A nanobody against a putative HNHc nuclease from Levilactobacillus

Target nuclease: MQLFLPVEKDPDGKLLINLSDVDPPTRRIIAGNVGQLAEIKFDDGRHISADQRKKVFALLHEIDRWSGNYVMDVTEHQMKYMFLRQRGLYEEFSLSNCSLEMASRFIEFLLGFCFAYNVPIATKVVDSIREQYGWDMYCLRYHCCMICGAHADIAHVHAVGIGRNRQTISHIGNYVMALCRKHHQEQHSKGIVTFMQDNQLKGVKVTSEVAKMLKLGNWRQEQGEDVEV

Starting nanobody, numbered sequentially along the chain: EVQLVESGGGLVQTGGSLRLSCTASGSLFFFAELGWYRQVPGTQYELVAGITARGSIEYEDSVKGRFTISRDNAKNTLYLQMNSLKPEDTGMYYCAGEGIGGFSYSWGQGTQVTVSS

A model of the two together, with the target as the first chain:
């Protein structure tokens, strides 16, 4: 659940969130989760940049051509509708003046849509988005090369400890990348450090969420528990 | 918010057929993946059949060749055609999916499938 609410400060310096405009069912859910962890992101007053607008319209253009609409206003409306409704948001936003954070989230959504529906993305658009907006996670999920977008396999970047074999090594604390055959061969010829520097890659840290998504086999044993769902 | 509603369950004899429907309250484009799950009460959910936005289909081994998943985007409906039903197919069948960017939706009430010997 994600909400966009103003934050107030009380005299004791505590942060307060006004729930008066939140619907009663959602207020009940919040009340039932007091004491749990929440993520708070602040709008720092910055607005959508010219660079972000270019990325939004580049992705919308790719979606528009792929769908056969050839009417950018229709495609923009459809994507905004999906983005807002999926998140339980009802307030429209403008690509001329929305917050920088809203624009970033919308770009992340548009990119996710392109991956989910196999919308082709031009190389220069890939170059402008790489390592941003969830690009790396989408590439891992859909087996697309983090550099060029072609079909890829998952490659491990680092191993833990000397003397361990790959079958018993925890993937938590290691990194993975999605690389096509060409770029995997480049990694082999240059070595991993030079390859990552030349391509400005950081890889993706293997967290529990990443391991689950990629179905990596040793993750649960290293955490010391079996989880039944 | 998009919701999923299952229908089409019932009582059927071994060897019979049923067609399950799952109607979305919004566009199926909200879903990167959609699937049918089943549960015998007191057990874990098991994926029966899945379909991605890209059209990739996966079946649980015991239903391959007997069940067919399909989607009708114009009707916002996911289908499961179940043929050659066996008593082990008995259970509550649910439609569920993952949204764009891994967003999870609440599951529906399910539809009961009962296969008698």

Every structure and every verdict on binding here comes from computation, not measurement.

Mutant 1. What happens with valine in place of the nanobody's Phe29 in CDR1 and phenylalanine in place of Ala53 in CDR2? Prediction: binding weakens relative to the starting design, our baseline. Phe29 lies against the target's Met82 and Tyr117, and Ala53 against its Ala116 and Tyr117. The mutant cannot be placed reliably, so lost surface at 29 and crowding at 53 are both only guesses.

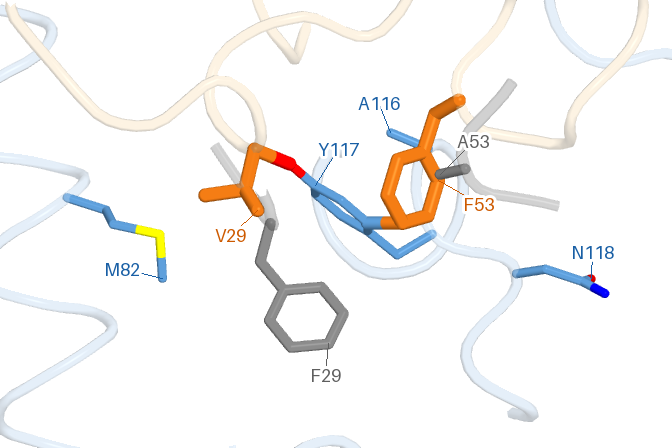
Valine at 29 and phenylalanine at 53 near Met82, Ala116 and Tyr117, with old side chains gray, new ones orange and target residues blue. Only one of the repeated predictions is pictured each time, with dashes for its possible hydrogen bonds; the text counts only contacts that most of the models share.

Mutant 2. What does proline in place of Ile100 in CDR3 do? Prediction: the modelled interface deteriorates. Isoleucine nestles against the target's Phe109, Gly112, Phe113 and Tyr117, while its backbone hydrogen-bonds to Gln86. No dependable binding geometry emerges with proline, which probably fills this greasy patch poorly and constrains the loop.

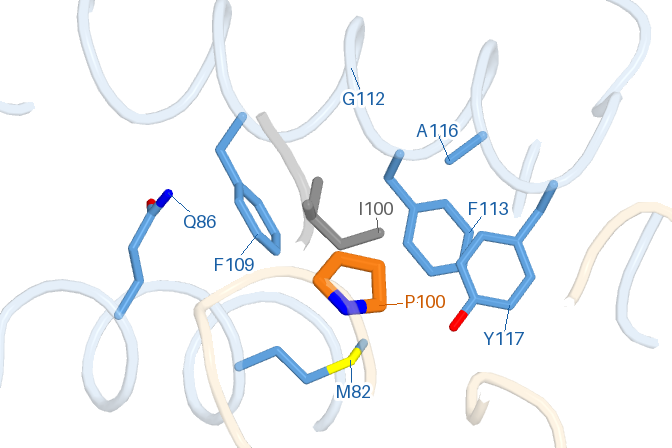
Proline at 100, with target Gln86, Phe109, Phe113 and Tyr117.

Mutant 3. How about leucine in place of Phe31 in CDR1, with alanine in place of Gly99 in CDR3? Prediction: the modelled interaction gets weaker. The original residues only graze the target, at Tyr117 and Gln86 respectively, yet the mutant's placement is uncertain. The contacts do not explain the loss.

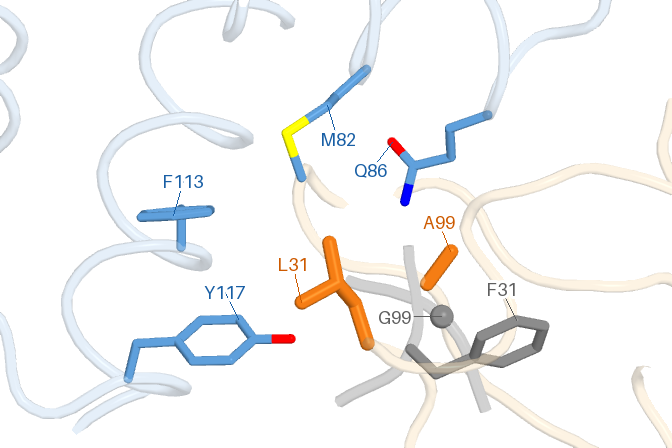
Leucine at 31 and alanine at 99, with target Gln86 and Tyr117.

Mutant 4. What comes of leucine in place of Ile100 and phenylalanine in place of Tyr105, both in CDR3? Prediction: binding weakens. Tyr105 hardly meets the target's Gln86, whereas Ile100 has a hydrophobic seat that leucine's different branching may suit less well. With no trustworthy model of the complex, neither mutation can be singled out.

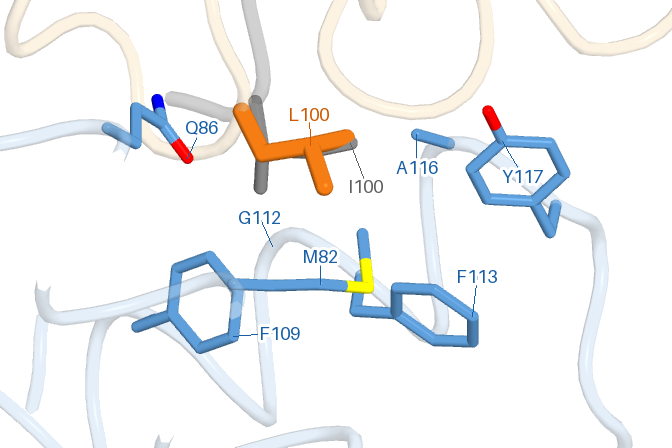
Leucine at 100, with target Phe109, Gly112, Phe113 and Tyr117.

Mutant 5. What about isoleucine in place of Phe30 in CDR1? Prediction: the modelled interface deteriorates. The ring rests against the target's Tyr81, Met82 and Arg85, and without it the nanobody finds no convincing position. Its broad face may matter to this baseline in a way that hydrophobicity alone does not cover.

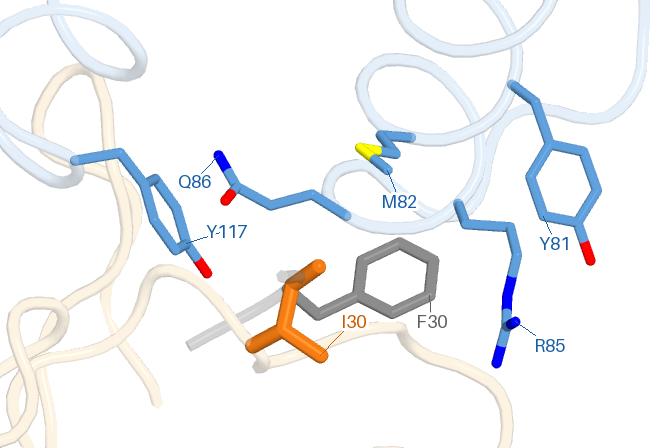
Isoleucine at 30, with target Tyr81, Met82 and Arg85.

Mutant 6. How does the design fare with threonine in place of Leu28 in CDR1 and glutamate in place of Ile100? Prediction: the pair weakens binding. Leu28 only brushes the target's Tyr117, so the likelier cause is a charge at position 100, beside Phe109 and Phe113. The complex is too uncertain to confirm this, and the starting design remains the baseline.

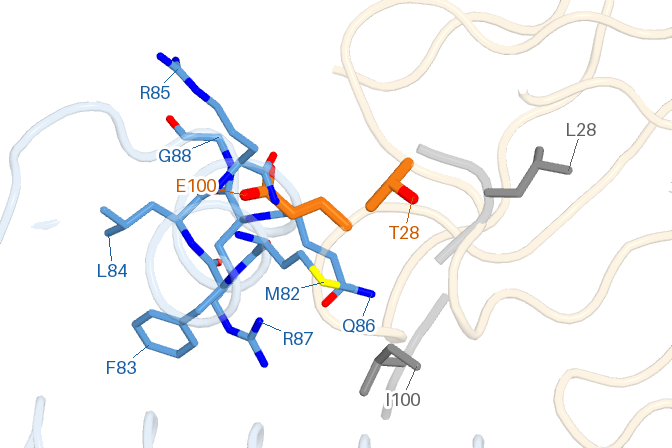
Threonine at 28 and glutamate at 100, laid onto the baseline pose, with the target stretch from Met82 to Gly88.

Mutant 7. What follows from glutamate in place of Phe29 and arginine in place of Gly99? Prediction: the modelled interaction gets much stronger. Glu29 largely gives up the ring's contacts with the target's Met82 and Tyr117, and Arg99, like glycine, only skims Gln86. But the nanobody repositions: its Phe30 now leans on Gln86, and its Glu33 meets Trp219 and forms a salt bridge with Arg220. The gain may come from this new seating, though neither mutation can claim it alone. Both enter the baseline.

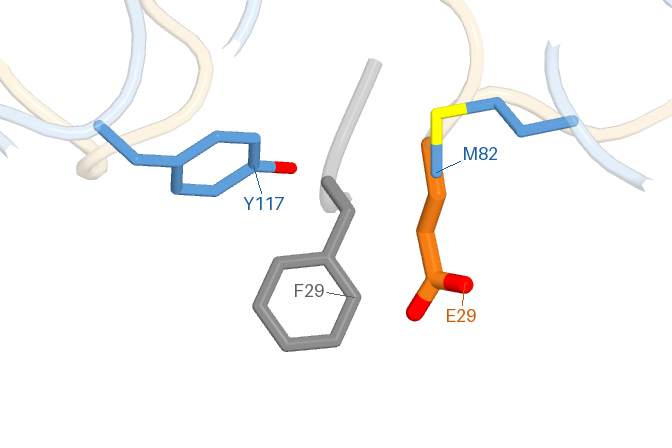
Glutamate at 29, with target Met82 and Tyr117.

Mutant 8. What is the effect of tyrosine in place of Gly102 in CDR3? Prediction: the modelled interface improves. Glycine lightly touches the target's Tyr138, and tyrosine makes equally faint contact with Gln86 and Arg87. The nanobody's Ile100 gains contact with Gly112, while its Phe30 loses a backbone hydrogen bond to Gln86. These small changes offer no clear explanation, but Tyr102 is carried forward.

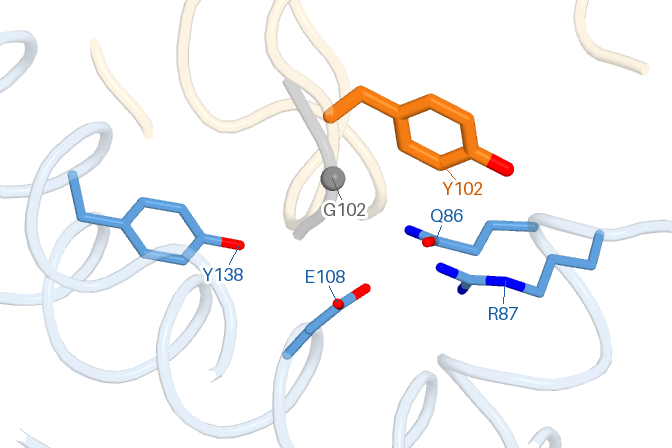
Tyrosine at 102, with target Gln86, Arg87 and Tyr138.

Mutant 9. What do isoleucine in place of Gly50 and lysine in place of Glu58 do in CDR2? Prediction: together they strengthen binding. Ile50 presses against the target's Trp219 and Arg220, where glycine scarcely reached Trp219. Lys58 keeps glutamate's contact with Trp219, extends to Glu225 and hydrogen-bonds to the backbone of Arg220 and Gly224. As the nanobody shifts, the backbones of its Ile57 and Tyr59 form hydrogen bonds with Asp226. Added nonpolar surface and the removal of a negative charge near acidic residues could both help. The baseline takes both mutations.

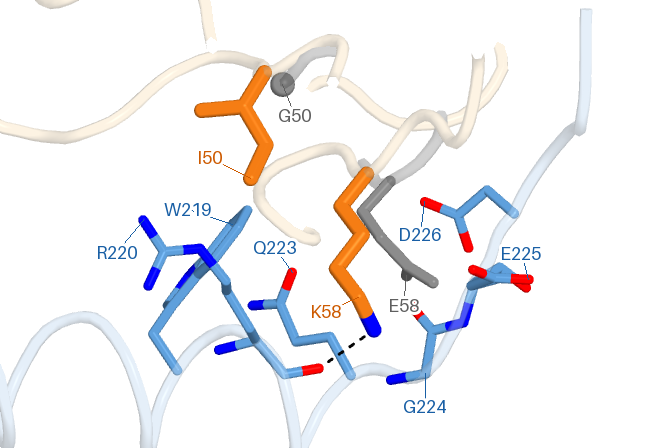
Isoleucine at 50 and lysine at 58, with target Trp219, Arg220, Glu225 and Asp226.

Mutant 10. How does lysine in place of Phe103 in CDR3 turn out? Prediction: the modelled interaction gets far weaker. In the baseline, the ring sits against the target's Met137, Tyr138 and Arg141. Lysine trades that packing for a salt bridge with Glu108 and a backbone hydrogen bond to Arg141, and the nanobody's Glu33 loses its salt bridge to Arg141. The new polar contacts seem a poor substitute for a well-seated ring.

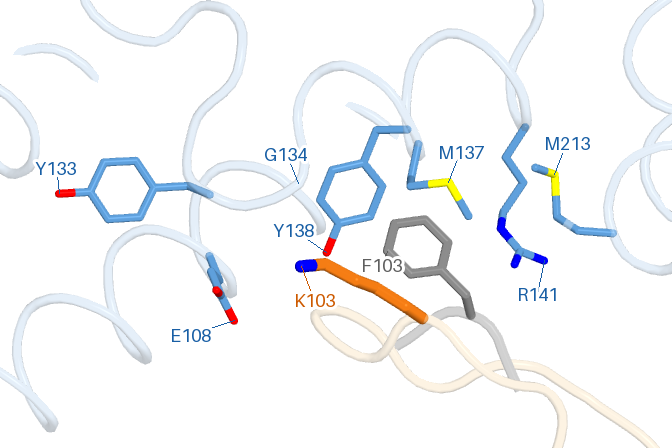
Lysine at 103, with target Glu108, Met137, Tyr138 and Arg141.

Mutant 11. What changes with valine in place of Lys58? Prediction: binding stays about level. Valine still touches the target's Trp219 and Glu225 and adds Gln223, but lysine's hydrogen bonds go, as does the nanobody's Tyr59 bond to Asp226. Neither those bonds nor a positive charge at 58 appears essential. The baseline keeps lysine.

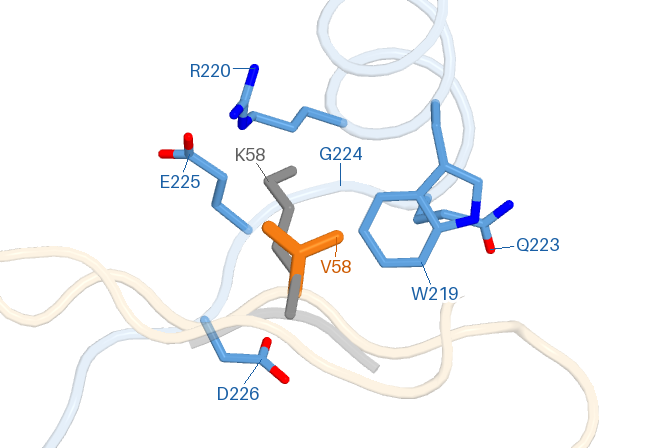
Valine at 58, with target Trp219, Gln223 and Glu225.

Mutant 12. What about glutamate in place of Lys58, with serine in place of Tyr102? Prediction: the modelled interface deteriorates. Glu58 retains contact only with the target's Arg220, and the nanobody moves, losing its backbone bonds to Asp226. Serine also gives up the contact with Arg87 that Tyr102 makes in the current baseline. Either mutation could contribute.

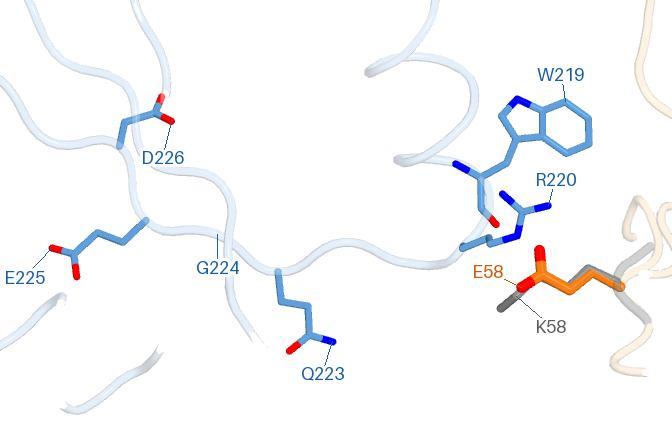
Glutamate at 58, with target Arg220, Glu225 and Asp226.

Mutant 13. And glutamate in place of Lys58 alongside leucine in place of Arg99? Prediction: binding weakens. Glu58 has no lasting contact with the target, and the backbone bonds to Asp226 again disappear as the nanobody shifts. Arg99 donates a hydrogen bond to the backbone of the target's Gln86 in the baseline; leucine can only rest against that residue. The two effects cannot be separated here.

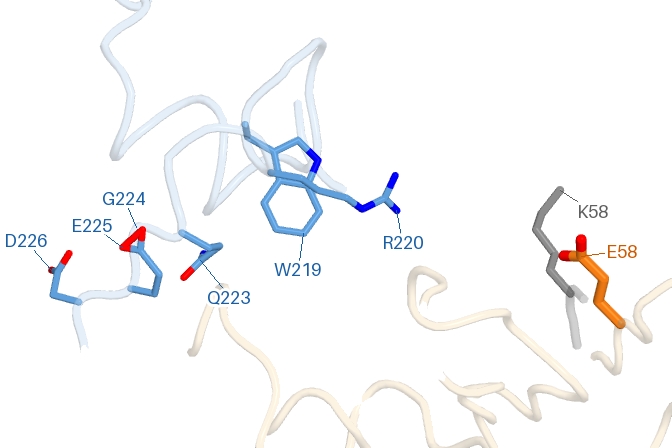
Glutamate at 58, with target Trp219, Arg220, Glu225 and Asp226.

Mutant 14. What results from isoleucine in place of Arg99 and valine in place of Gly101 in CDR3? Prediction: the modelled interaction gets weaker. Ile99 touches the target's Gln86 without arginine's hydrogen bond. Val101 reaches Phe109, where glycine only grazed Gly112 and Tyr138, but the nanobody's Tyr102 comes away from Arg87. The missing bond or a stiffer loop may outweigh the added packing.

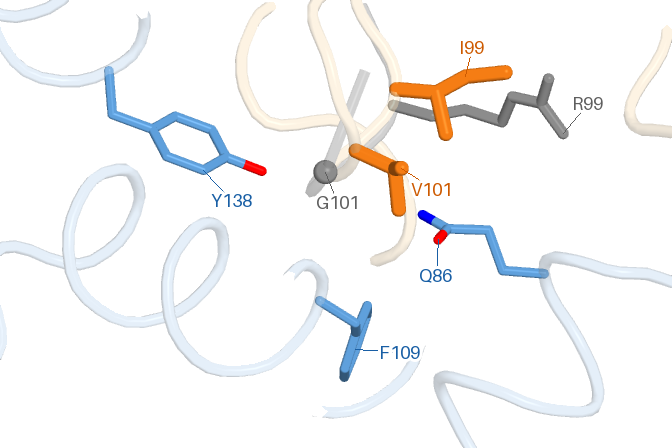
Isoleucine at 99 and valine at 101, with target Gln86, Phe109 and Tyr138.

Mutant 15. What happens with aspartate in place of Ala53 and proline in place of Glu98 in CDR3? Prediction: the modelled interface deteriorates sharply. Ala53 sits against the target's Tyr117, and Glu98 forms a salt bridge with Arg141. No reliable arrangement is found for the mutant, which puts a charge by an aromatic ring, removes that ion pair and may distort CDR3. Any of these could be responsible.

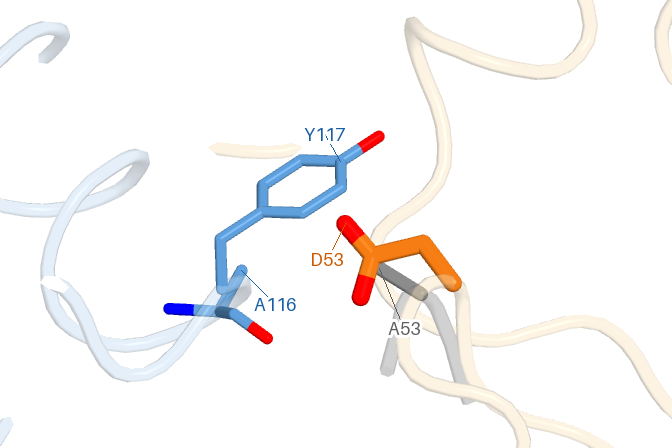
Aspartate at 53, laid onto the baseline pose, with target Ala116 and Tyr117.

Mutant 16. What does glutamate in place of Lys58 do by itself? Prediction: it weakens binding. Glutamate stays against the target's Trp219 and Arg220, but loses Gly224 and Glu225, and the nanobody's Ile57 and Tyr59 let go of Asp226. Since neutral valine is tolerated, repulsion from Glu225 and Asp226 is a plausible cause. This mutation might also account for mutants 12 and 13.

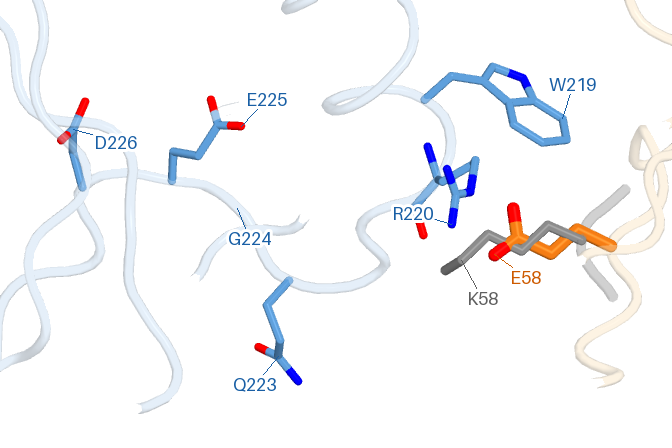
Glutamate at 58, with target Trp219, Arg220, Gly224 and Glu225.

Mutant 17. How about asparagine in place of Phe30 and asparagine in place of Tyr59 in CDR2? Prediction: the modelled interaction is essentially unchanged. Asn30 keeps the target's Met82 but loses Arg85 and Gln86, and Asn59 leaves Asp226. New contacts may compensate: the nanobody's Glu29 backbone bonds to Tyr117, and its Glu98 pairs with Arg220. Phe30 seems more dispensable here than in the starting design. Neither mutation is kept.

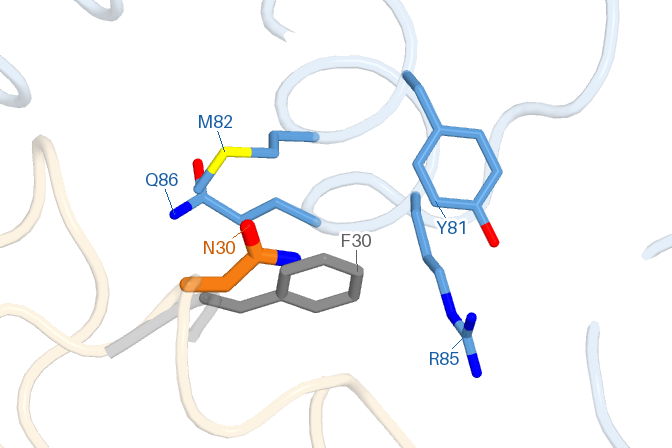
Asparagine at 30, with target Met82, Arg85 and Gln86.

The best design is mutant 9, carrying Glu29, Ile50, Lys58, Arg99 and Tyr102. It is predicted to bind far more strongly than the starting nanobody, with a confidently modelled interface.

Its sequence: EVQLVESGGGLVQTGGSLRLSCTASGSLEFFAELGWYRQVPGTQYELVAIITARGSIKYEDSVKGRFTISRDNAKNTLYLQMNSLKPEDTGMYYCAGERIGYFSYSWGQGTQVTVSS

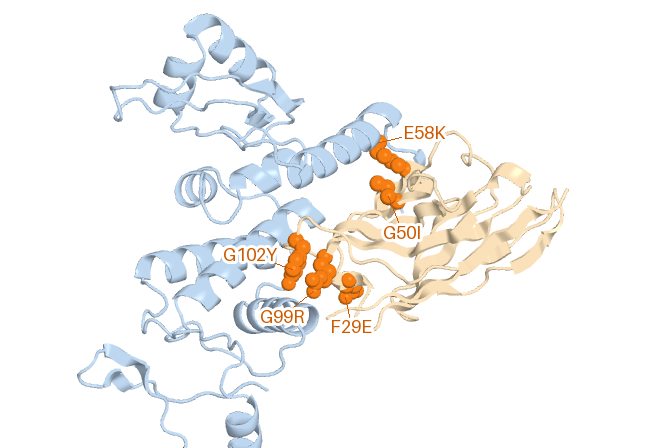
The final complex, with the target pale blue, the nanobody pale orange and side chains that differ from the start as orange spheres.

Against the target's helices, the predictions favor hydrophobic side chains in CDR3: isoleucine at 100 for Phe109, Gly112 and Phe113, and phenylalanine at 103 for Met137, Tyr138 and Arg141. They favor tyrosine over glycine at 102, beside Arg87. Polar support comes from the nanobody's Arg99, bonded to the Gln86 backbone, and from Glu33 and Glu98, which pair with Arg141, with Glu33 also reaching Arg220. The largest predicted gain comes from Glu29 and Arg99 together.

Around the target's Trp219 to Asp226, the predictions favor isoleucine at 50 combined with lysine or valine at 58, and the best design holds the CDR2 backbone against Asp226. They disfavor glutamate at 58, proline at 100 and especially lysine at 103. Aspartate at 53 with proline at 98 is also a combination to avoid, while positions 30 and 59 appear to leave some room for change once the other contacts are in place.